# Shaping an antibody against a head decoration protein

The target is a head decoration protein, or possibly one domain of it. The site in question is mostly loops, with a short helical stretch and a little strand.

Target sequence: MNTLIKGTEAACGTDAAGASTFGSATVVRLVNNSATARLVTVIDEVGGSTTIGTFTLPGNKVEFVEKKPTEAIFAANAAVLGAKAGYTIS

Starting antibody Fv, heavy and light chains: VH: QVQLVQSGAEVKKPGSSVKVSCKASGGTLSDLRLSWVRQAPGQGLEWMGGITTFDGTPNYAQKFQGRVTITADESSAYMELSSLRSEDTAVYYCATPDKDYGYSAFAYWGQGTLVTVSS VL: DIQMTQSPSTLSASVGDRVTITCRASQNITDNLAWYQQKPGKAPNLLIYKASDLLTGVPSRFSGSGSGTEFTLTISSLQPDDLATYYCQQHFTRRTFGQGTKVEVK

Predicted complex (target, then binder):
């Protein structure tokens, strides 16, 4: 199974107002492009007040996050980069 | 360094609509995040809403939900305010945060666009 | 929406005075607060983000502190160039501004 990248990588915002759906992605590839562990937060919508979940992304690590298309992601620092992703199915 | 240049002043009648543009140049434009903030004469700042250019999904302050439409293309954002009233007379600013400051607060501002609503 | 309340509304002080402006949030916003300076006829300038982080190029006499619901902007020694209106703005969820504090010299 290979990862399909479906969008341009962009920095995460650092609060709900700066959060992104990453183009209504259902899978987002996140990389922490720093050595410092960073909290990642998934919320119900851009600028919303309802936290869906959080997790710590260790330095220099990659994580694939599943979410609803309308849910948005922000991180403790803009060094966390996200891209719309998926999986190849053949 | 992002530079934001806005469209010119407008005079409008009550009940009509206005569309203000904001063109960005410099910096990295692919993940530009633009917000609109207005300031009535002698009054404070009021955030209206924003949009991320690559996401295309706007968000709005509750006060303006239903009257404001924010759209964007690759380097510009547009704010349309409908059903204008005299209290909508204000300077309208576009603003954007900087990734070096975590996309938190508005580091770059346009020059402002005066919209006057008069009978 | 999160309400932001500044005090005082207007402040008069002499050159060299220590000036403190207070901003209160209606709910916990952690450190997601920014301070702006606006001079007449100009767009606002960002001074501080994340409650206490000073932007590059902002004079060191400006400082910010606080977290949760109560925040302060301090000017350690007021200068004539600091005549302006100051706004706080939360960036925790959506964005809201305080009503502003006008600082007058003398």

Numbering is sequential along each chain, and residues labelled heavy or light belong to the antibody. All structures and binding changes here are computed, not measured. Each candidate is compared with the reference, the best design so far.

## Candidate 1

Problem: Would changing light Thr93 to Gly give a stronger or a weaker binder?

Solution: Stronger, the prediction suggests, and the change is kept. The starting antibody has no reliable binding pose, whereas here Gly93, in CDR-L3, grazes target Ala16, Ala17 and Gly47. Such faint contacts explain little, though glycine may let the loop settle closer.

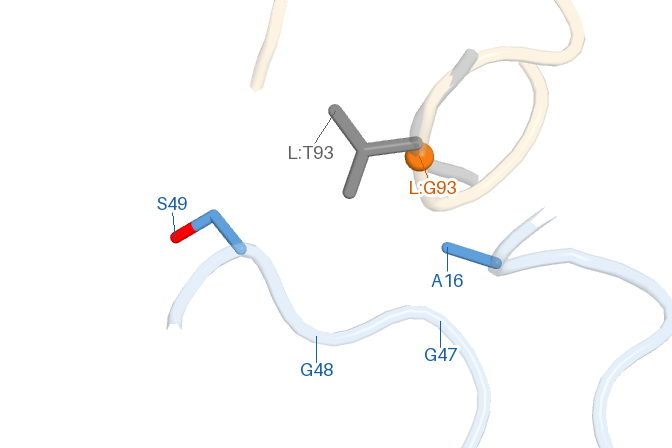
Light Thr93 (gray) to Gly (orange), with target Ala16, Gly47, Gly48 and Ser49 in blue. The close-ups each come from a single predicted structure, whose polar contacts are dashed; the text follows the consensus of the predictions, so the two can differ.

## Candidate 2

Problem: Is heavy Ser104 to Asp an improvement over the reference?

Solution: No, it is a large predicted step backward. Ser104, in CDR-H3, hydrogen-bonds to target Thr14; with Asp, no convincing pose emerges. A negative charge so near target Asp15 is probably unwelcome.

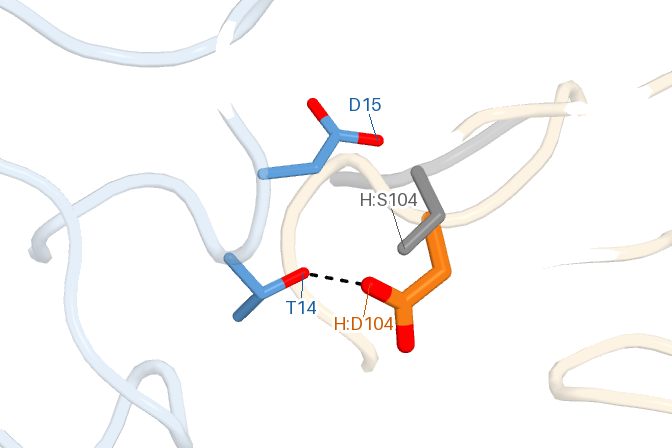
Heavy Ser104 to Asp, with target Thr14 and Asp15.

## Candidate 3

Problem: Does heavy Asp55 to Leu improve or worsen binding?

Solution: It sharply worsens predicted binding. Asp55, in CDR-H2, hydrogen-bonds to target Ser20 and Thr21 and to the backbone of Thr21 and Gly23, while resting against Thr21. Leucine's side chain cannot make those bonds, which likely explains why the pose becomes uncertain.

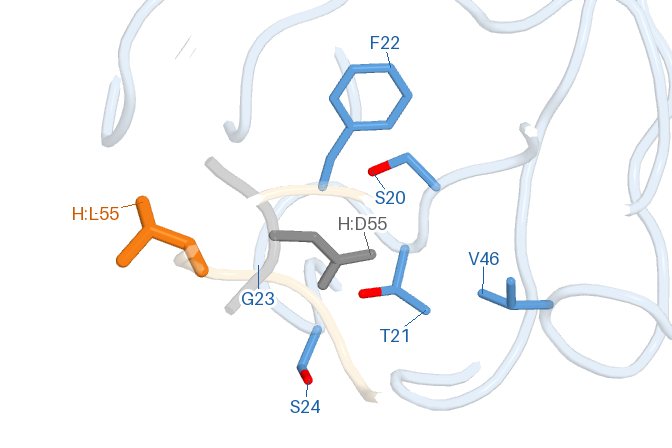
Heavy Asp55 to Leu, beside target Ser20 through Ser24 and Val46.

## Candidate 4

Problem: Does the antibody gain or lose affinity with heavy Asn59 to Tyr?

Solution: It loses predicted affinity. Asn59, in CDR-H2, lies against target Val46. Tyrosine keeps that contact, leans on target Ala17 and hydrogen-bonds to its backbone, so the contacts do not account for the loss.

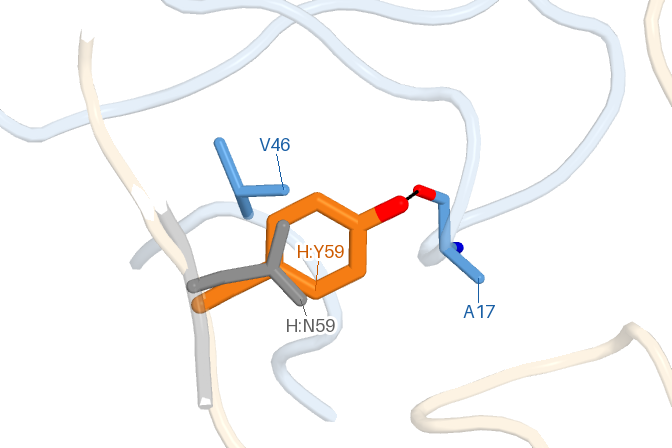
Heavy Asn59 to Tyr, with target Ala17 and Val46.

## Candidate 5

Problem: Does heavy Gly102 to Gln make this a better binder?

Solution: Yes, by prediction, and this becomes the reference. This CDR-H3 position keeps its backbone hydrogen bond to target Thr14, and the new amide reaches target Asn77 for another. That bond seems to outweigh heavy Tyr103's lost packing against target Ala11 and Gly13.

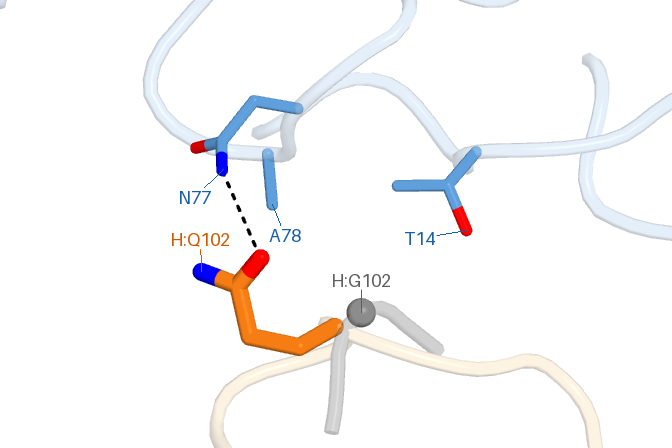
Heavy Gly102 to Gln, with target Thr14, Asn77 and Ala78.

## Candidate 6

Problem: Would heavy Phe54 to Ala disrupt binding?

Solution: Yes, modelled binding is badly disrupted. The CDR-H2 phenylalanine nestles against target Ala10, Ser20 and Phe22, while alanine only brushes target Gly23. A methyl group apparently cannot replace the ring's broad nonpolar surface.

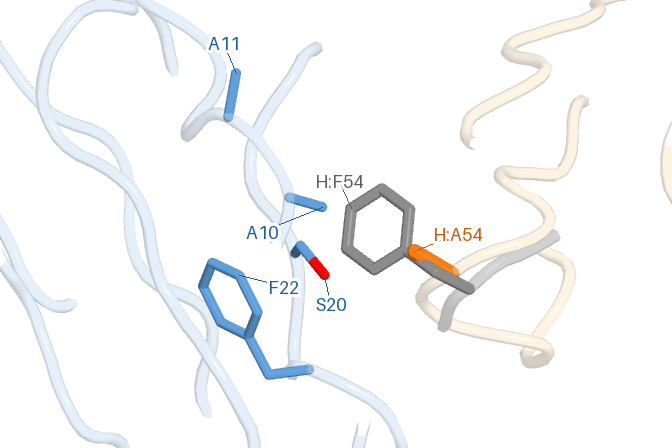
Heavy Phe54 to Ala, with target Ala10, Ala11, Ser20 and Phe22.

## Candidate 7

Problem: Would heavy Asp55 to Leu with heavy Asn59 to Gly bind more strongly or more weakly?

Solution: Much more weakly, the prediction says. The reference has Asp55 bonded to target Ser20 and Thr21 and Asn59 against target Val46; this candidate has no dependable pose. Leu55 alone was already very damaging, so the effect of Gly59 is unknown.

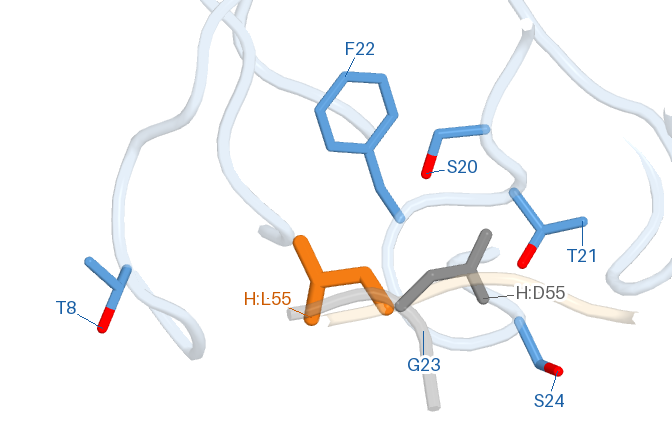
Heavy Asp55 to Leu, with target Thr8 and Ser20 through Ser24.

## Candidate 8

Problem: Is heavy Tyr101 to Gly with light Arg95 to Tyr an improvement?

Solution: No, predicted binding falls far back. Heavy position 101, in CDR-H3, only skims the target either way. Light Tyr95, in CDR-L3, keeps arginine's contact with target Ala17 and adds packing and a hydrogen bond to target Asp15.

The pose shifts, however. Heavy Arg33 and Ser104 gain contacts, but heavy Asp55 loses its hold on target Thr21. That may be the cost, though neither change can be singled out.

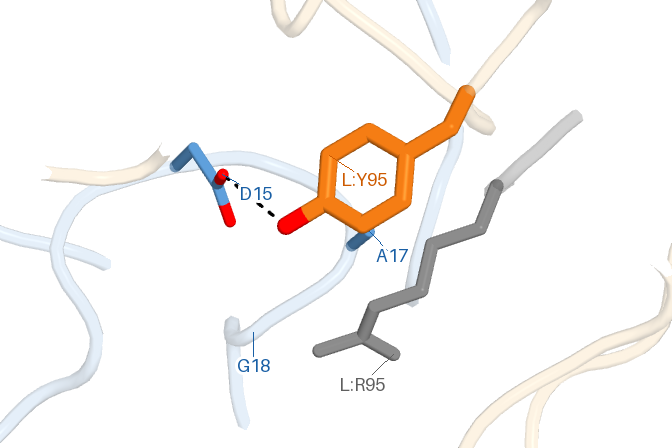
Light Arg95 to Tyr, with target Asp15, Ala17 and Gly18.

## Candidate 9

Problem: Can you tell whether heavy Thr52 to Val improves or worsens binding?

Solution: It greatly worsens modelled binding. Neither residue at this CDR-H2 position touches the target consistently. Elsewhere, heavy Tyr103 gains packing against target Ala78, and heavy Ser104 loses a hydrogen bond to target Asp15. These shifts hardly explain the drop; the threonine hydroxyl may support its own loop.

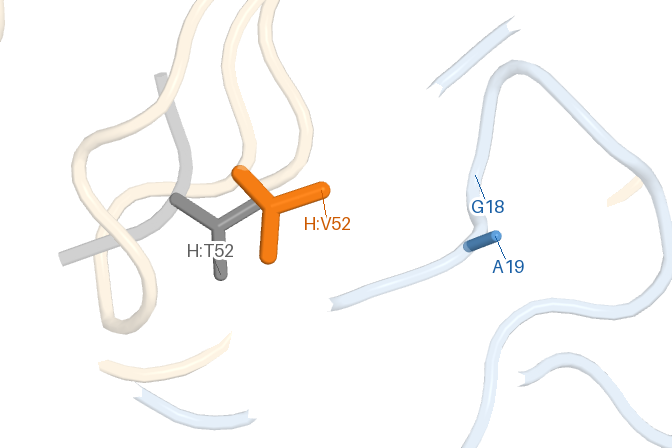
Heavy Thr52 to Val, with target Gly18 and Ala19.

## Candidate 10

Problem: Is affinity gained or lost with heavy Asp55 to His?

Solution: A great deal of predicted affinity is lost. Histidine trades aspartate's bonds to target Ser20 and Thr21 for bonds to the backbone of target Thr8 and Gly23 and packing against Phe22. Heavy Ser104 gains a bond to target Gly18's backbone, but heavy Phe54 loses its packing. Polarity alone seems insufficient: position 55 appears to need the compact carboxylate.

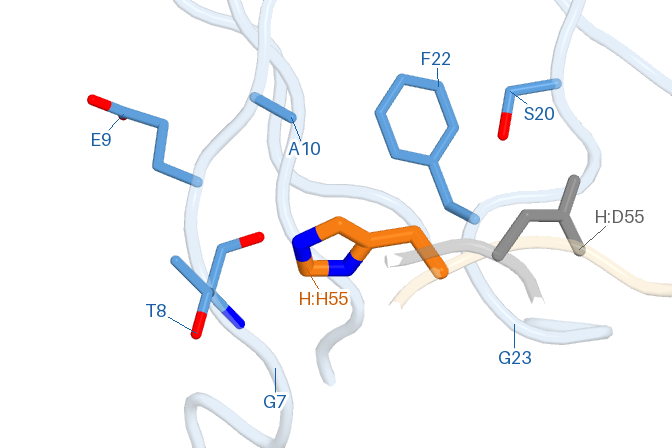
Heavy Asp55 to His, with target Thr8, Ser20, Phe22 and Gly23.

## Candidate 11

Problem: Do light His91 to Ser and light Phe92 to His make a better binder?

Solution: Yes, a far better one by prediction, and both CDR-L3 changes are kept. Ser91 preserves histidine's hydrogen bond to target Asp15 and adds a backbone-to-backbone bond with target Ala17. Position 92 stays peripheral, grazing target Ala16 and Gly48 instead of Ala16 and Ala17. The smaller serine may let the backbones meet, but the pair shares the credit.

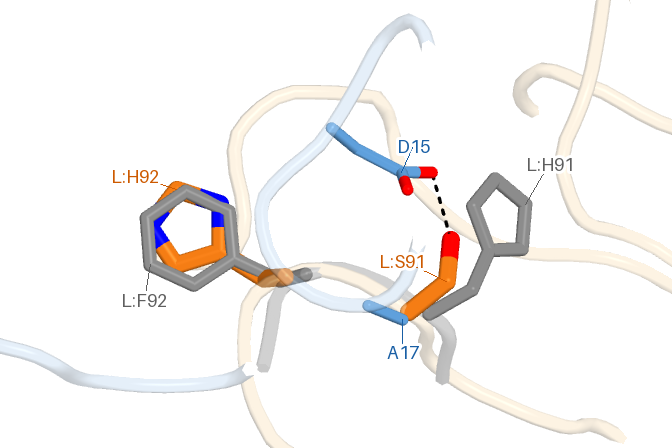
Light His91 to Ser and Phe92 to His, with target Asp15 and Ala17.

## Candidate 12

Problem: Would heavy Gln102 to Asn with light Arg95 to Val disrupt binding?

Solution: Yes, binding is predicted to weaken. Asn102 bonds to the backbone of target Cys12, giving up glutamine's bonds to target Thr14 and Asn77. Val95 hardly reaches target Ala17, which arginine rests against. Both replacements are shorter, and either could be responsible.

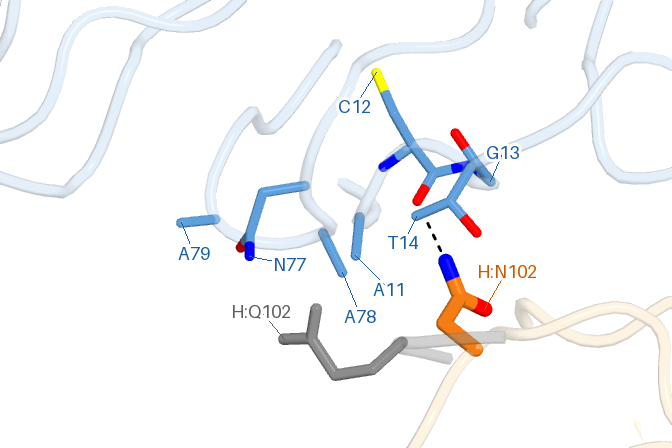
Heavy Gln102 to Asn, with target Cys12, Thr14, Asn77 and Ala78.

## Candidate 13

Problem: Would heavy Leu29 to Phe with heavy Tyr101 to Thr give a stronger or a weaker binder?

Solution: Stronger, the model suggests, and both are kept. Position 29, in CDR-H1, makes no lasting target contact either way, and Thr101 gives up tyrosine's glancing ones. Heavy Gln102 now packs against target Thr14, and heavy Tyr103 against target Ala11 and Ala78, although heavy Ser104 loses its bond to target Asp15. The benefit looks indirect, perhaps a reseating of CDR-H3, and cannot be assigned to one change.

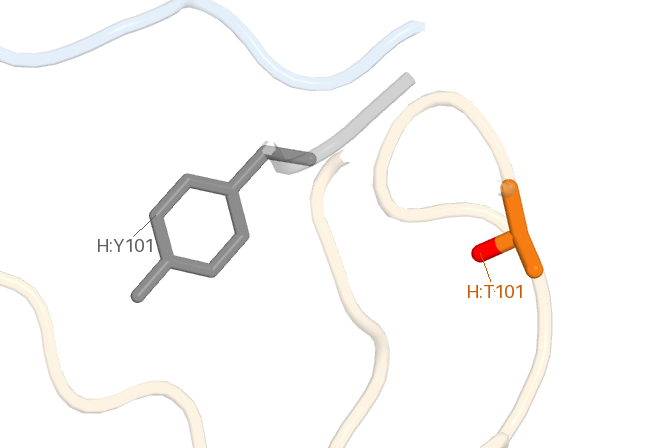
Heavy Tyr101 to Thr, with the old antibody laid onto the new pose and no target residue near enough to draw.

## Candidate 14

Problem: Is heavy Ser104 to Leu an improvement over the reference?

Solution: No, it is a large predicted setback. Leucine presses against target Thr14 and Asp15, which serine only brushes. Light Lys50, in CDR-L2, then loses its hydrogen bonds to Thr14 and its salt bridge with Asp15. The nonpolar bulk probably crowds out a more valuable polar partner.

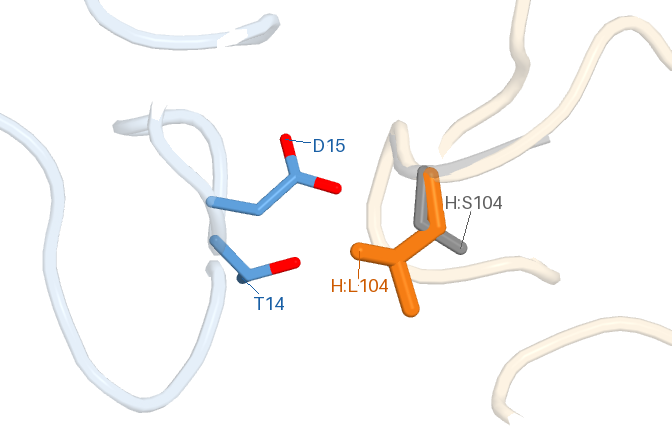
Heavy Ser104 to Leu, with target Thr14 and Asp15.

## Candidate 15

Problem: Does light Ser52 to Thr improve or worsen binding?

Solution: Neither; the prediction looks about neutral, and the reference stays. Neither residue at this CDR-L2 position holds a target contact. Heavy Phe54 gains a backbone-to-backbone bond with target Gly23, without evident benefit.

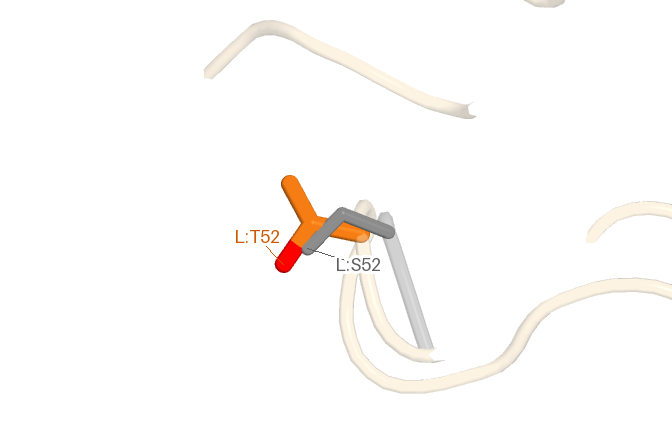
Light Ser52 to Thr, with no target residue near enough to draw.

## What the target wants

The best design is candidate 13, with a confidently modelled interface and far better predicted binding than the start. It carries heavy Phe29, Thr101 and Gln102, and light Ser91, His92 and Gly93.

Final sequences: VH: QVQLVQSGAEVKKPGSSVKVSCKASGGTFSDLRLSWVRQAPGQGLEWMGGITTFDGTPNYAQKFQGRVTITADESSAYMELSSLRSEDTAVYYCATPDKDTQYSAFAYWGQGTLVTVSS VL: DIQMTQSPSTLSASVGDRVTITCRASQNITDNLAWYQQKPGKAPNLLIYKASDLLTGVPSRFSGSGSGTEFTLTISSLQPDDLATYYCQQSHGRRTFGQGTKVEVK

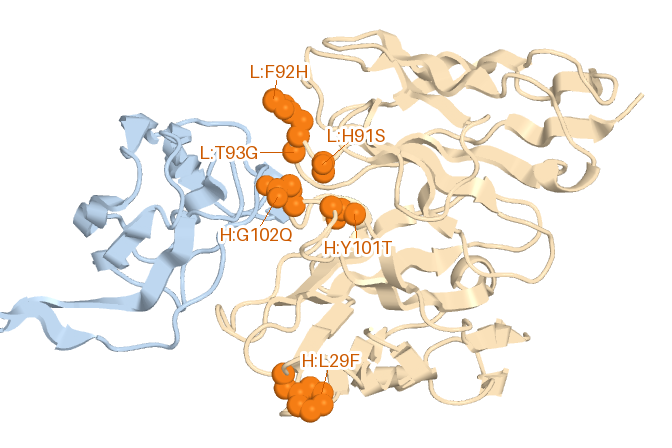
The final complex, with the target pale blue, the antibody pale orange and side chains that differ from the start as orange spheres.

In the heavy chain, the predictions favor an aromatic ring at 54 against target Ala10, Ser20 and Phe22, and aspartate at 55 to bond with target Ser20 and Thr21. They favor a long amide at 102 to reach target Asn77, with Asn59 against target Val46 and Thr52 left in place. Heavy Arg33 and Tyr103, never varied, meet target Ala11.

In the light chain, they favor a compact Ser91–His92–Gly93 stretch, with serine bonding to target Asp15 and Ala17, and Arg95 resting against Ala17. Light Lys50 and Arg94, also never varied, supply positive charges for salt bridges with target Asp15 and Glu45, respectively.

The predictions disfavor bulk or negative charge at heavy 104, trimming heavy Phe54, and enlarging heavy Asn59 to tyrosine. Above all, they disfavor new contacts that come at the expense of those made by heavy Phe54, heavy Asp55 or light Lys50.